Biochemist: The target is a tetratricopeptide repeat protein from an unclassified Wolbachia, possibly just one domain of it.

Its sequence is: MFERVSPVFEKHYGSGHIQVAKLLVSHGGTHGDLGDHKEKKELLEQAFPIFEEHYGPDHPEVAKLLADLCEVYGTLGDHKKQQESFARAVSIFKEHQSPNHF

The starting binder is an antibody Fv: VH: EVQLVESGGGVVQPGGSLRLSCAASGFFLPLRNAHWVRQAPGKGLEWVSVIDPYELDLYYADSVKGRFSISRDDSKNSLYLQMNSLRTEDTALYYCAKETSRRGYYDDYQAHYFDVWGQGTTVTVSS VL: QSVLTQPPSASGTPGQRVTISCSGSSSNIGRGGVNWYQQLPGTAPKLLIYSNNNRPSGVPDRFSGSKSGTSASLAISGLQSEDEADYYCAALEKGFIWVFGGGTKLTVL

Folding the sequences together gives this model.
Amino acid sequence: MFERVSPVFEKHYGSGHIQVAKLLVSHGGTHGDLGDHKEKKELLEQAFPIFEEHYGPDHPEVAKLLADLCEVYGTLGDHKKQQESFARAVSIFKEHQSPNHF
Amino acid sequence: EVQLVESGGGVVQPGGSLRLSCAASGFFLPLRNAHWVRQAPGKGLEWVSVIDPYELDLYYADSVKGRFSISRDDSKNSLYLQMNSLRTEDTALYYCAKETSRRGYYDDYQAHYFDVWGQGTTVTVSS
Amino acid sequence: QSVLTQPPSASGTPGQRVTISCSGSSSNIGRGGVNWYQQLPGTAPKLLIYSNNNRPSGVPDRFSGSKSGTSASLAISGLQSEDEADYYCAALEKGFIWVFGGGTKLTVL
Repeated sequence: MFERVSPVFEKHYGSGHIQVAKLLVSHGGTHGDLGDHKEKKELLEQAFPIFEEHYGPDHPEVAKLLADLCEVYGTLGDHKKQQESFARAVSIFKEHQSPNHF
Repeated sequence: EVQLVESGGGVVQPGGSLRLSCAASGFFLPLRNAHWVRQAPGKGLEWVSVIDPYELDLYYADSVKGRFSISRDDSKNSLYLQMNSLRTEDTALYYCAKETSRRGYYDDYQAHYFDVWGQGTTVTVSS
Repeated sequence: QSVLTQPPSASGTPGQRVTISCSGSSSNIGRGGVNWYQQLPGTAPKLLIYSNNNRPSGVPDRFSGSKSGTSASLAISGLQSEDEADYYCAALEKGFIWVFGGGTKLTVL
């Protein structure tokens, strides 16, 4: 069902819209549950630049998507991308721990 | 291989302290909520505590609040439970568990569950 | 002390369909999804069902879940001897706090 909804969302909002990116993330989760890890990776990678543009590169939503990417890269054996995603996600989480920055 | 391995259990007197450790391998523990869950002999599962990636949301079961402290060491990929003022009712097998989510922004996609559990470490509190 | 109520035991014969109930409240099952965990003797719990009715990879399709209002049900069709285990429902209670059912010991006769 959601595969058929994605083209409708793109027509309505445009392919670079955050609502389309959110659908890509949601759809990727469904593929992961079914064992389609390559499809999950591709969907999350498509969503990622839209998340960065919308939220900014250091936003918690970007860190959460990096954590999802980190897990899927690990599953697929891409340890370089796994480590890069991990390091960046942890950096964002640590930035948001400090009480003196808000 | 994805694993969680608990250690640090033992026999202590009431009022004593123990520090439990949980080492993760095959994945990076700091990116998700991590939990302690316990099971008293012959009893059911009881949730104990959670720590989130930001370390801003630390929650405890009422039964352990003020006595137990959860923490994480990112460099060792490890979770800890400091248990103070132990009571006989704290006697249990202690599991660490990783929460993961099927992330989604629409109702049908959202889910949270414990996807990886350790085998547990035994704490016995007796005189 | 479980917030979620399960029958303490259930039984069936091989090939039968068995259901295990889980009763909660509006503050837990009524607001969110229900998970089910299987615990074989001497082992850690294993995720069986998440978000009411979803099976993770590797769980046989004879396991199914449902939710109605503040109650949930786990169904096991084609019961097999290896299904003999303890079964726990779980749900979030406001925020990040998890609550478990008291567990149901399933016996295969």

Numbering is sequential along each chain. HC and LC mark the binder's heavy and light chains, and unmarked residues are the target's. What does the site look like?

Structural biologist: It is mostly helical. A hydrophobic patch of A67, C70, F86 and F93 meets HC F28 and HC L31. The acidic D33, E61, D68 and E71 pair with basic heavy-chain residues. All structures and binding effects here are computed predictions, not experimental measurements.

Biochemist: Is HC R32N predicted to be a gain-of-affinity change?

Structural biologist: No, it reduces predicted affinity. In CDR-H1, HC R32 rests against A67 and forms salt bridges with D68 and E71. Asparagine is shorter and neutral, so it probably cannot replace that pairing, though the variant has no reliable pose to inspect. The starting design remains the incumbent, our best so far.

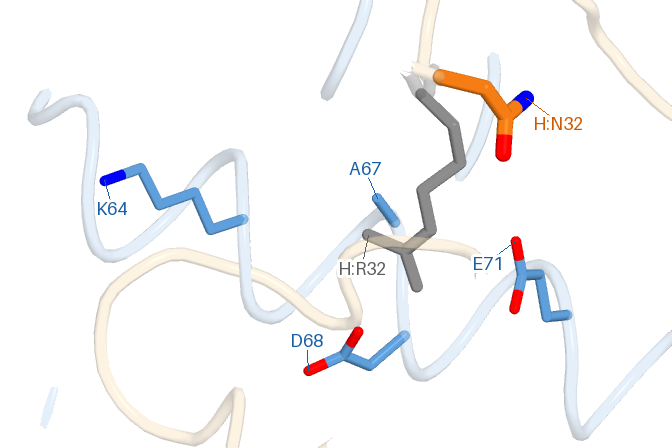
HC R32N laid onto the earlier pose, with the old side chain gray, the new one orange, and target K64, A67, D68 and E71 blue. Dashes in these pictures mark polar contacts in a single prediction; a bond that most other predictions lack is treated as absent in the text.

Biochemist: Up, down, or flat: modelled binding after HC Y54L/R102Q/Y105W?

Structural biologist: Down. In the incumbent, HC Y54 lies against F93, HC R102 pairs with D33, and HC Y105 sits among K22, V25 and F51 while hydrogen bonding to E61. The changes remove a charge and both tyrosine hydroxyls, but the variant cannot be placed with confidence, and no single change can be blamed. None is kept.

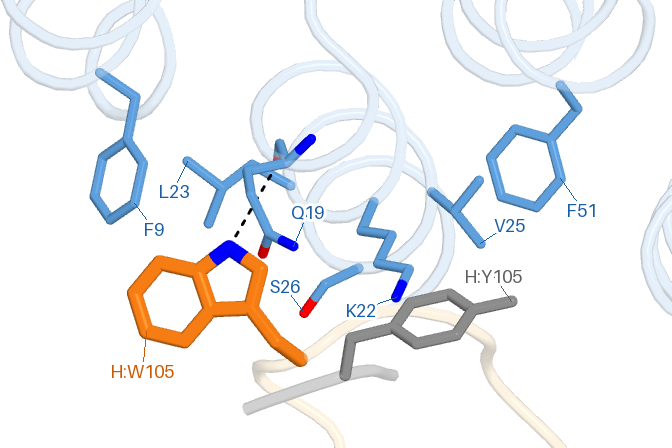
HC Y105W with target residues including K22, V25, S26 and F51.

Biochemist: Does HC Y54V lose or gain predicted affinity relative to the incumbent?

Structural biologist: It gains, and becomes the incumbent. The CDR-H2 tyrosine touches F93 and makes a backbone hydrogen bond to Q97, while valine nestles against both. A compact hydrophobic side chain may fit this spot better. In CDR-H3, HC R102 also gains a hydrogen bond to the G29 backbone and HC R103 loses its D68 salt bridge, so the cause may not be purely local.

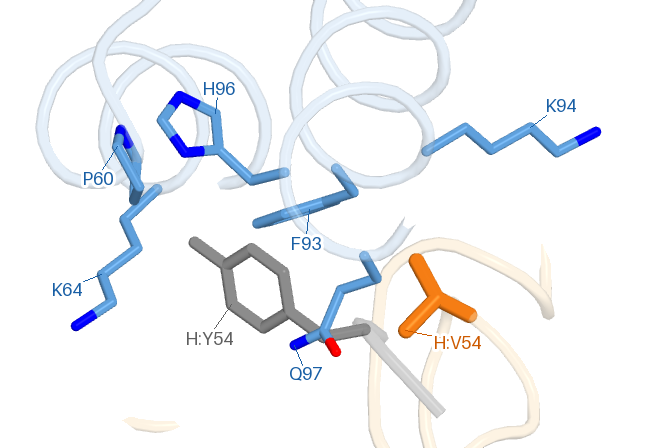
HC Y54V with target residues including K64, F93, H96 and Q97.

Biochemist: Is HC E55R expected to raise affinity?

Structural biologist: No, predicted affinity falls, so glutamate stays. Neither side chain holds a steady target contact from this CDR-H2 position. Elsewhere, HC Y105 loses a hydrogen bond to H27 while other contacts appear, including HC P53 against F102. The charge reversal may matter, but the contacts do not clearly explain the loss.

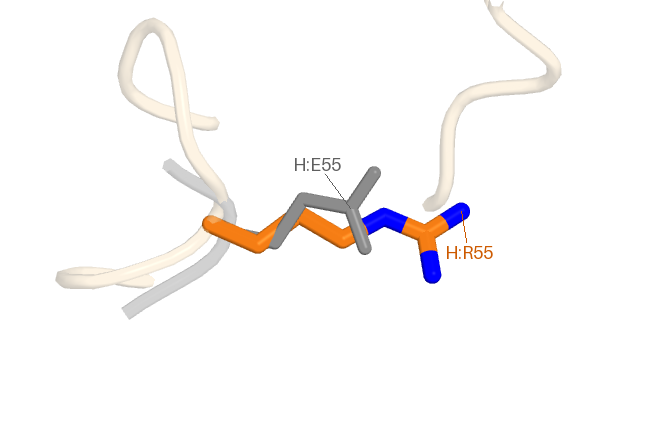
HC E55R, with no target residue close enough to draw.

Biochemist: Up, down, or flat: computed binding after HC R102N?

Structural biologist: Down sharply. The arginine forms a salt bridge with D33 and hydrogen bonds to T30 and the G29 backbone. Asparagine only grazes V25, the pose shifts, and HC Y105 loses hydrogen bonds to H27 and T30. In this design, arginine's reach and charge seem to hold CDR-H3 in place. The incumbent stands.

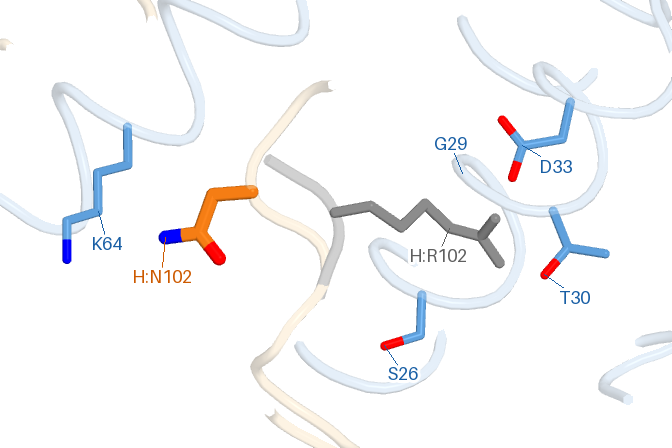
HC R102N with target S26, G29, T30, D33 and K64.

Biochemist: Does the HC S101Q variant lose or gain affinity in the predictions?

Structural biologist: It loses, and serine is retained. Either residue at this CDR-H3 position just brushes D68, but the variant lacks the salt bridge between HC D108 and K22. The longer glutamine may disturb the loop while adding no useful contact of its own.

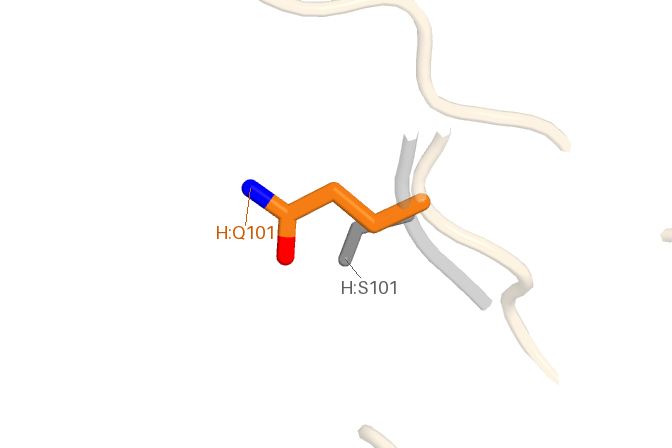
HC S101Q, with no target residue within drawing distance.

Biochemist: Is HC P30E/P53V/Y105V a predicted gain-of-affinity combination?

Structural biologist: Yes, modelled affinity improves, and all three changes carry forward. HC E30 keeps proline's contact with F86 and also reaches V90. HC V53 exchanges contact with F93 for a backbone hydrogen bond to Q97. HC V105 still touches L23 but gives up tyrosine's hydrogen bonds to H27 and T30. Removing prolines may let CDR-H1 and CDR-H2 settle better, though the credit cannot be divided.

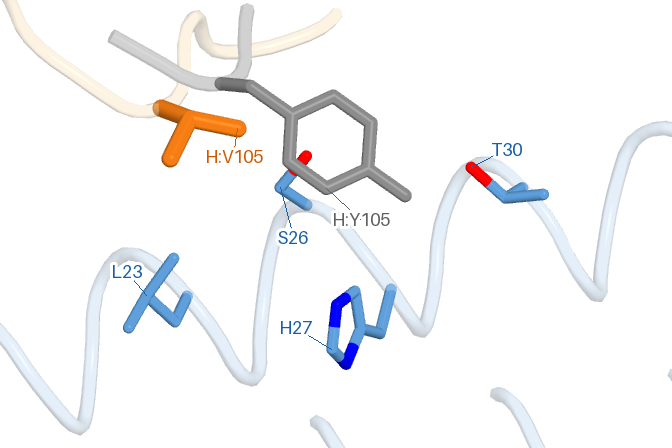
HC Y105V with target L23, S26, H27 and T30.

Biochemist: Up, down, or flat: predicted binding after LC R55L?

Structural biologist: Essentially flat. This CDR-L2 arginine only skims D33, and leucine has no lasting target contact. Its charge apparently contributes little, despite the acid nearby. The incumbent keeps arginine.

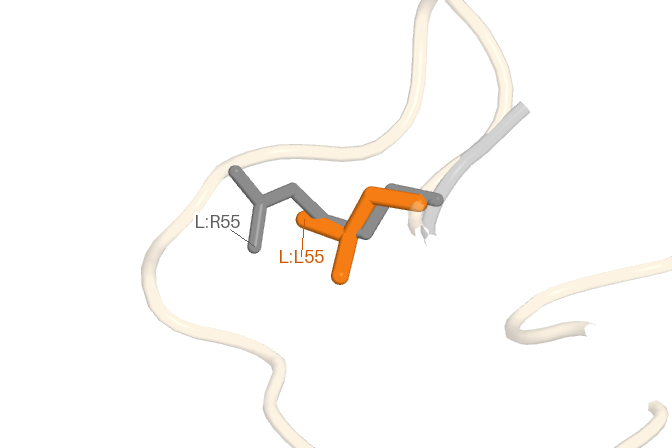
LC R55L, with the old binder laid onto the new pose and no target residue near enough to draw.

Biochemist: Relative to the incumbent, does HC L56Y lose or gain computed affinity?

Structural biologist: Neither, to any clear degree. Leucine in CDR-H2 lies against Q97 and H101, whereas tyrosine touches only Q97. The ring and hydroxyl seem to offer no advantage near the target's C-terminus, so leucine stays.

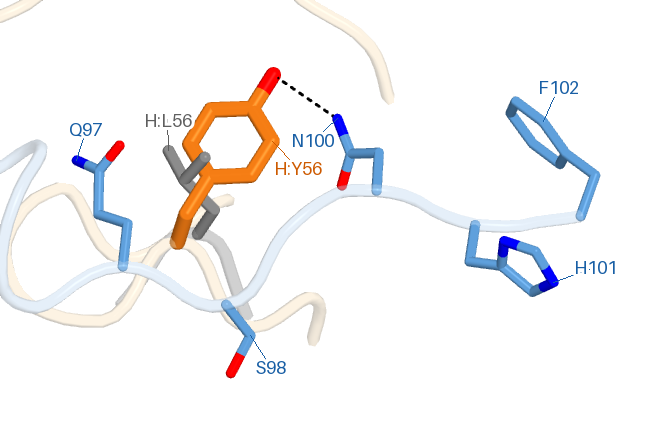
HC L56Y with target Q97, S98, N100, H101 and F102.

Biochemist: Is HC R32H/D57L/D108Q modelled as a gain in affinity?

Structural biologist: No, it greatly reduces predicted affinity and is set aside. It removes the arginine that pairs with D68 and E71, and the CDR-H3 aspartate that pairs with K22. HC D57, in CDR-H2, has no steady contact to lose. No dependable pose emerges. Lost charge pairing is plausible, since histidine is mostly neutral and HC R32N also fares poorly, but the changes are not separated.

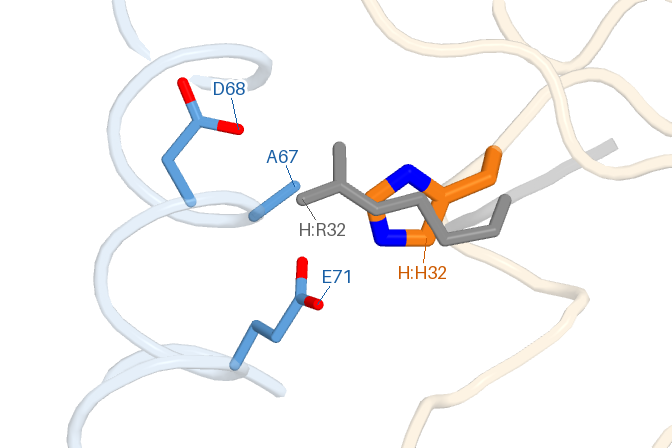
HC R32H with target A67, D68 and E71.

Biochemist: Up, down, or flat: expected binding after HC E30V/V54Y/T100S?

Structural biologist: Down, so the incumbent holds. HC V30 retains F86 but loses V90. HC Y54 adds contact with H96, and HC S100 grazes E71, where threonine has no steady contact. Meanwhile, HC V53 loses its backbone hydrogen bond to Q97. The result fits the earlier preference for valine at HC 54, although the other changes could contribute.

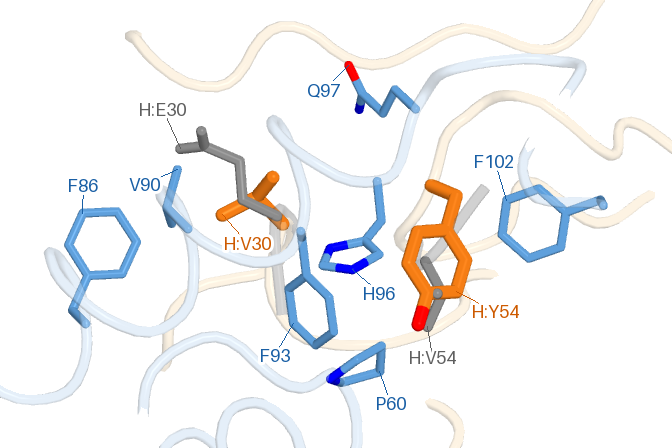
HC V54Y and HC E30V with target residues including F86, V90, F93, H96 and Q97.

Biochemist: Does HC F28Y lose or gain modelled affinity?

Structural biologist: Neither; it is about level. Both rings sit against C70, Q82 and F86 from CDR-H1. This patch appears to tolerate the added hydroxyl without rewarding it, and phenylalanine remains.

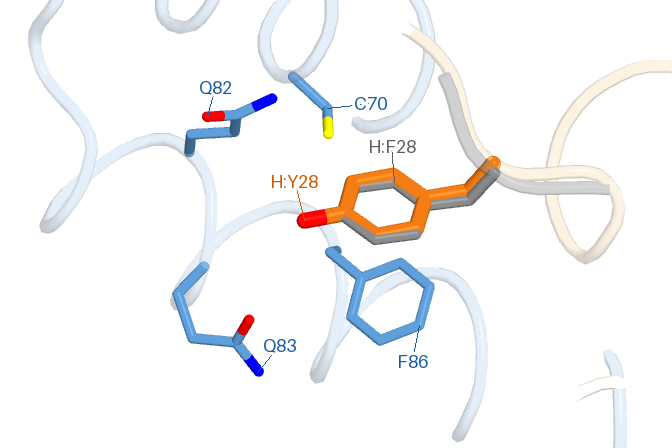
HC F28Y with target C70, Q82, Q83 and F86.

Biochemist: Is HC T100H predicted to improve affinity?

Structural biologist: No, predicted affinity is roughly unchanged. Threonine in CDR-H3 has no persistent contact, and histidine only just reaches E71. HC R102 gains a hydrogen bond to the S26 backbone while HC D108 loses its K22 salt bridge, perhaps an even trade. Threonine stays.

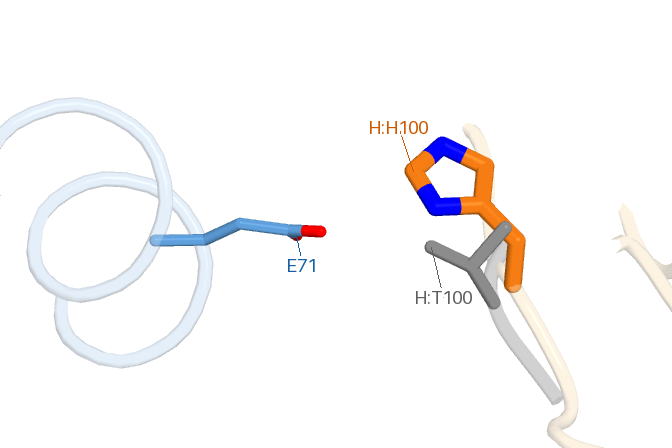
HC T100H with target E71.

Biochemist: Up, down, or flat: modelled binding after HC R102N on the present incumbent?

Structural biologist: Up, and the change is kept. Arginine touches G29 and pairs with D33, whereas asparagine lies against K64 in a shifted pose. HC E30 gains a salt bridge with K94, and HC E55 now touches and hydrogen bonds to H96. These gains apparently outweigh lost salt bridges from HC R103 to E61 and HC D108 to K22. The same change is strongly unfavorable before HC P30E/P53V/Y105V, so that background probably makes the new pose worthwhile. Proline at HC 30, for instance, could not form the salt bridge.

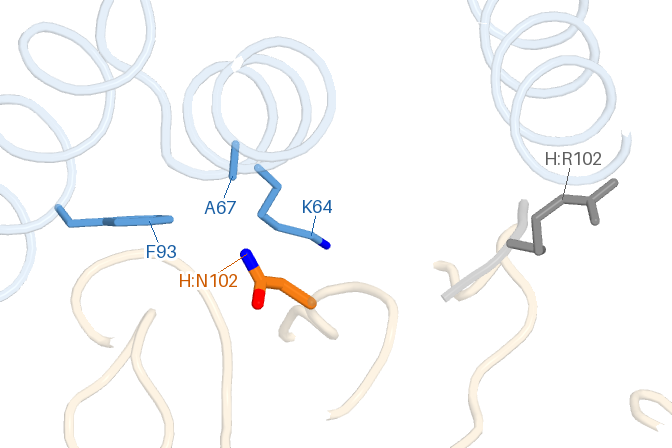
HC R102N, with the old binder laid onto the new pose, beside target K64, A67 and F93.

Biochemist: Against this incumbent, does HC E55R lose or gain predicted affinity?

Structural biologist: It loses, and glutamate is kept. The hydrogen bond to H96 gives way to glancing contacts with H96, Q97 and S98. The pose moves, separating HC E30 from K94 and HC L31 from V90. Arginine is also unfavorable when this position has no steady contact, so a broader charge or size effect may be involved.

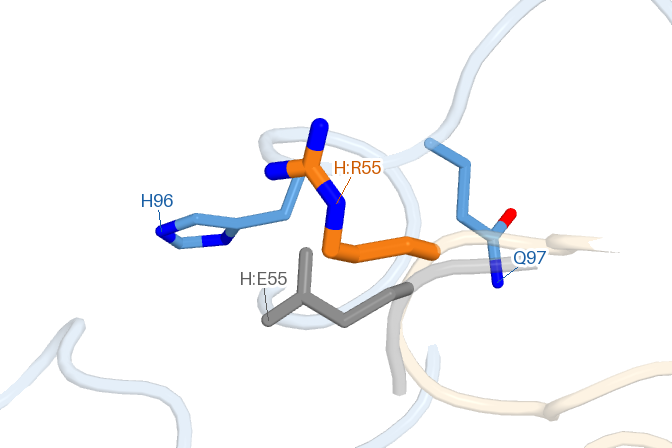
HC E55R with target H96 and Q97.

Biochemist: Is HC S101Q a predicted gain-of-affinity change in this background?

Structural biologist: No, it lowers computed affinity, so serine stays. Its faint contact with D68 disappears and the pose shifts. HC R103 gains a salt bridge with D68, but HC E30 loses K94 and HC E55 loses H96. As before, the larger side chain seems to cost contacts elsewhere.

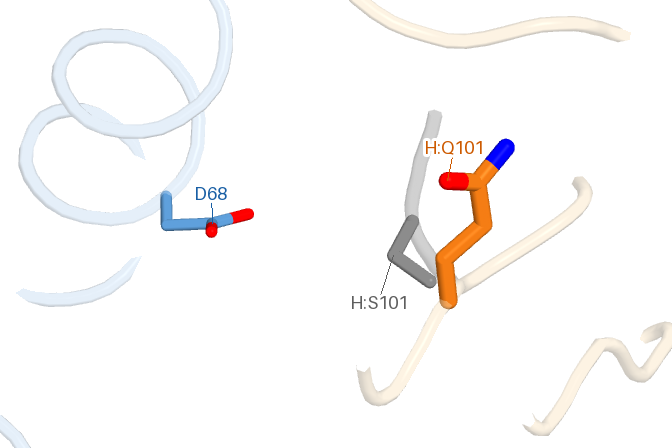
HC S101Q with target D68.

Biochemist: Which design comes out best overall?

Structural biologist: The one carrying HC P30E/P53V/Y54V/R102N/Y105V, with the light chain unchanged. Its predicted binding is far better than the starting design's, and its interface is modelled with confidence.

Its sequence is: VH: EVQLVESGGGVVQPGGSLRLSCAASGFFLELRNAHWVRQAPGKGLEWVSVIDVVELDLYYADSVKGRFSISRDDSKNSLYLQMNSLRTEDTALYYCAKETSNRGVYDDYQAHYFDVWGQGTTVTVSS VL: QSVLTQPPSASGTPGQRVTISCSGSSSNIGRGGVNWYQQLPGTAPKLLIYSNNNRPSGVPDRFSGSKSGTSASLAISGLQSEDEADYYCAALEKGFIWVFGGGTKLTVL

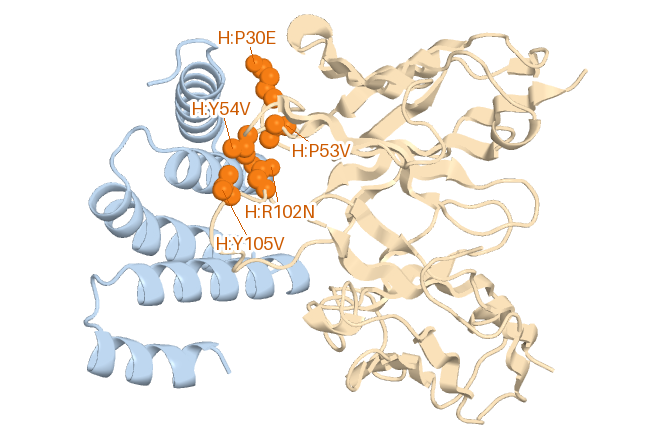
The whole final complex, with the target pale blue, the binder pale orange, and side chains that differ from the start as orange spheres.

Biochemist: So what does this target want from a binder?

Structural biologist: The predictions favor hydrophobic contact across C70, F86 and F93: an aromatic ring at HC 28, leucine at HC 31, and valine rather than tyrosine at HC 54. Around that patch they favor complementary polar groups, with HC R32 facing D68 and E71, HC E30 facing K94, and HC E55 facing H96. HC V53 and HC V54 add backbone hydrogen bonds to Q97.

The modelled interface also has HC K98 paired with E71, HC Y109 against K22, V25 and F51, and HC Y113 and LC Y50 hydrogen bonding to D33. Like HC L31, these are never varied, so their importance is inferred from contacts alone.

The predictions argue against removing HC R32, placing arginine at HC 55, or enlarging HC S101 to glutamine. At HC 102 the preference depends on the surrounding loops: arginine reaching D33 in the earlier background, and asparagine against K64 once HC P30E/P53V/Y105V is in place.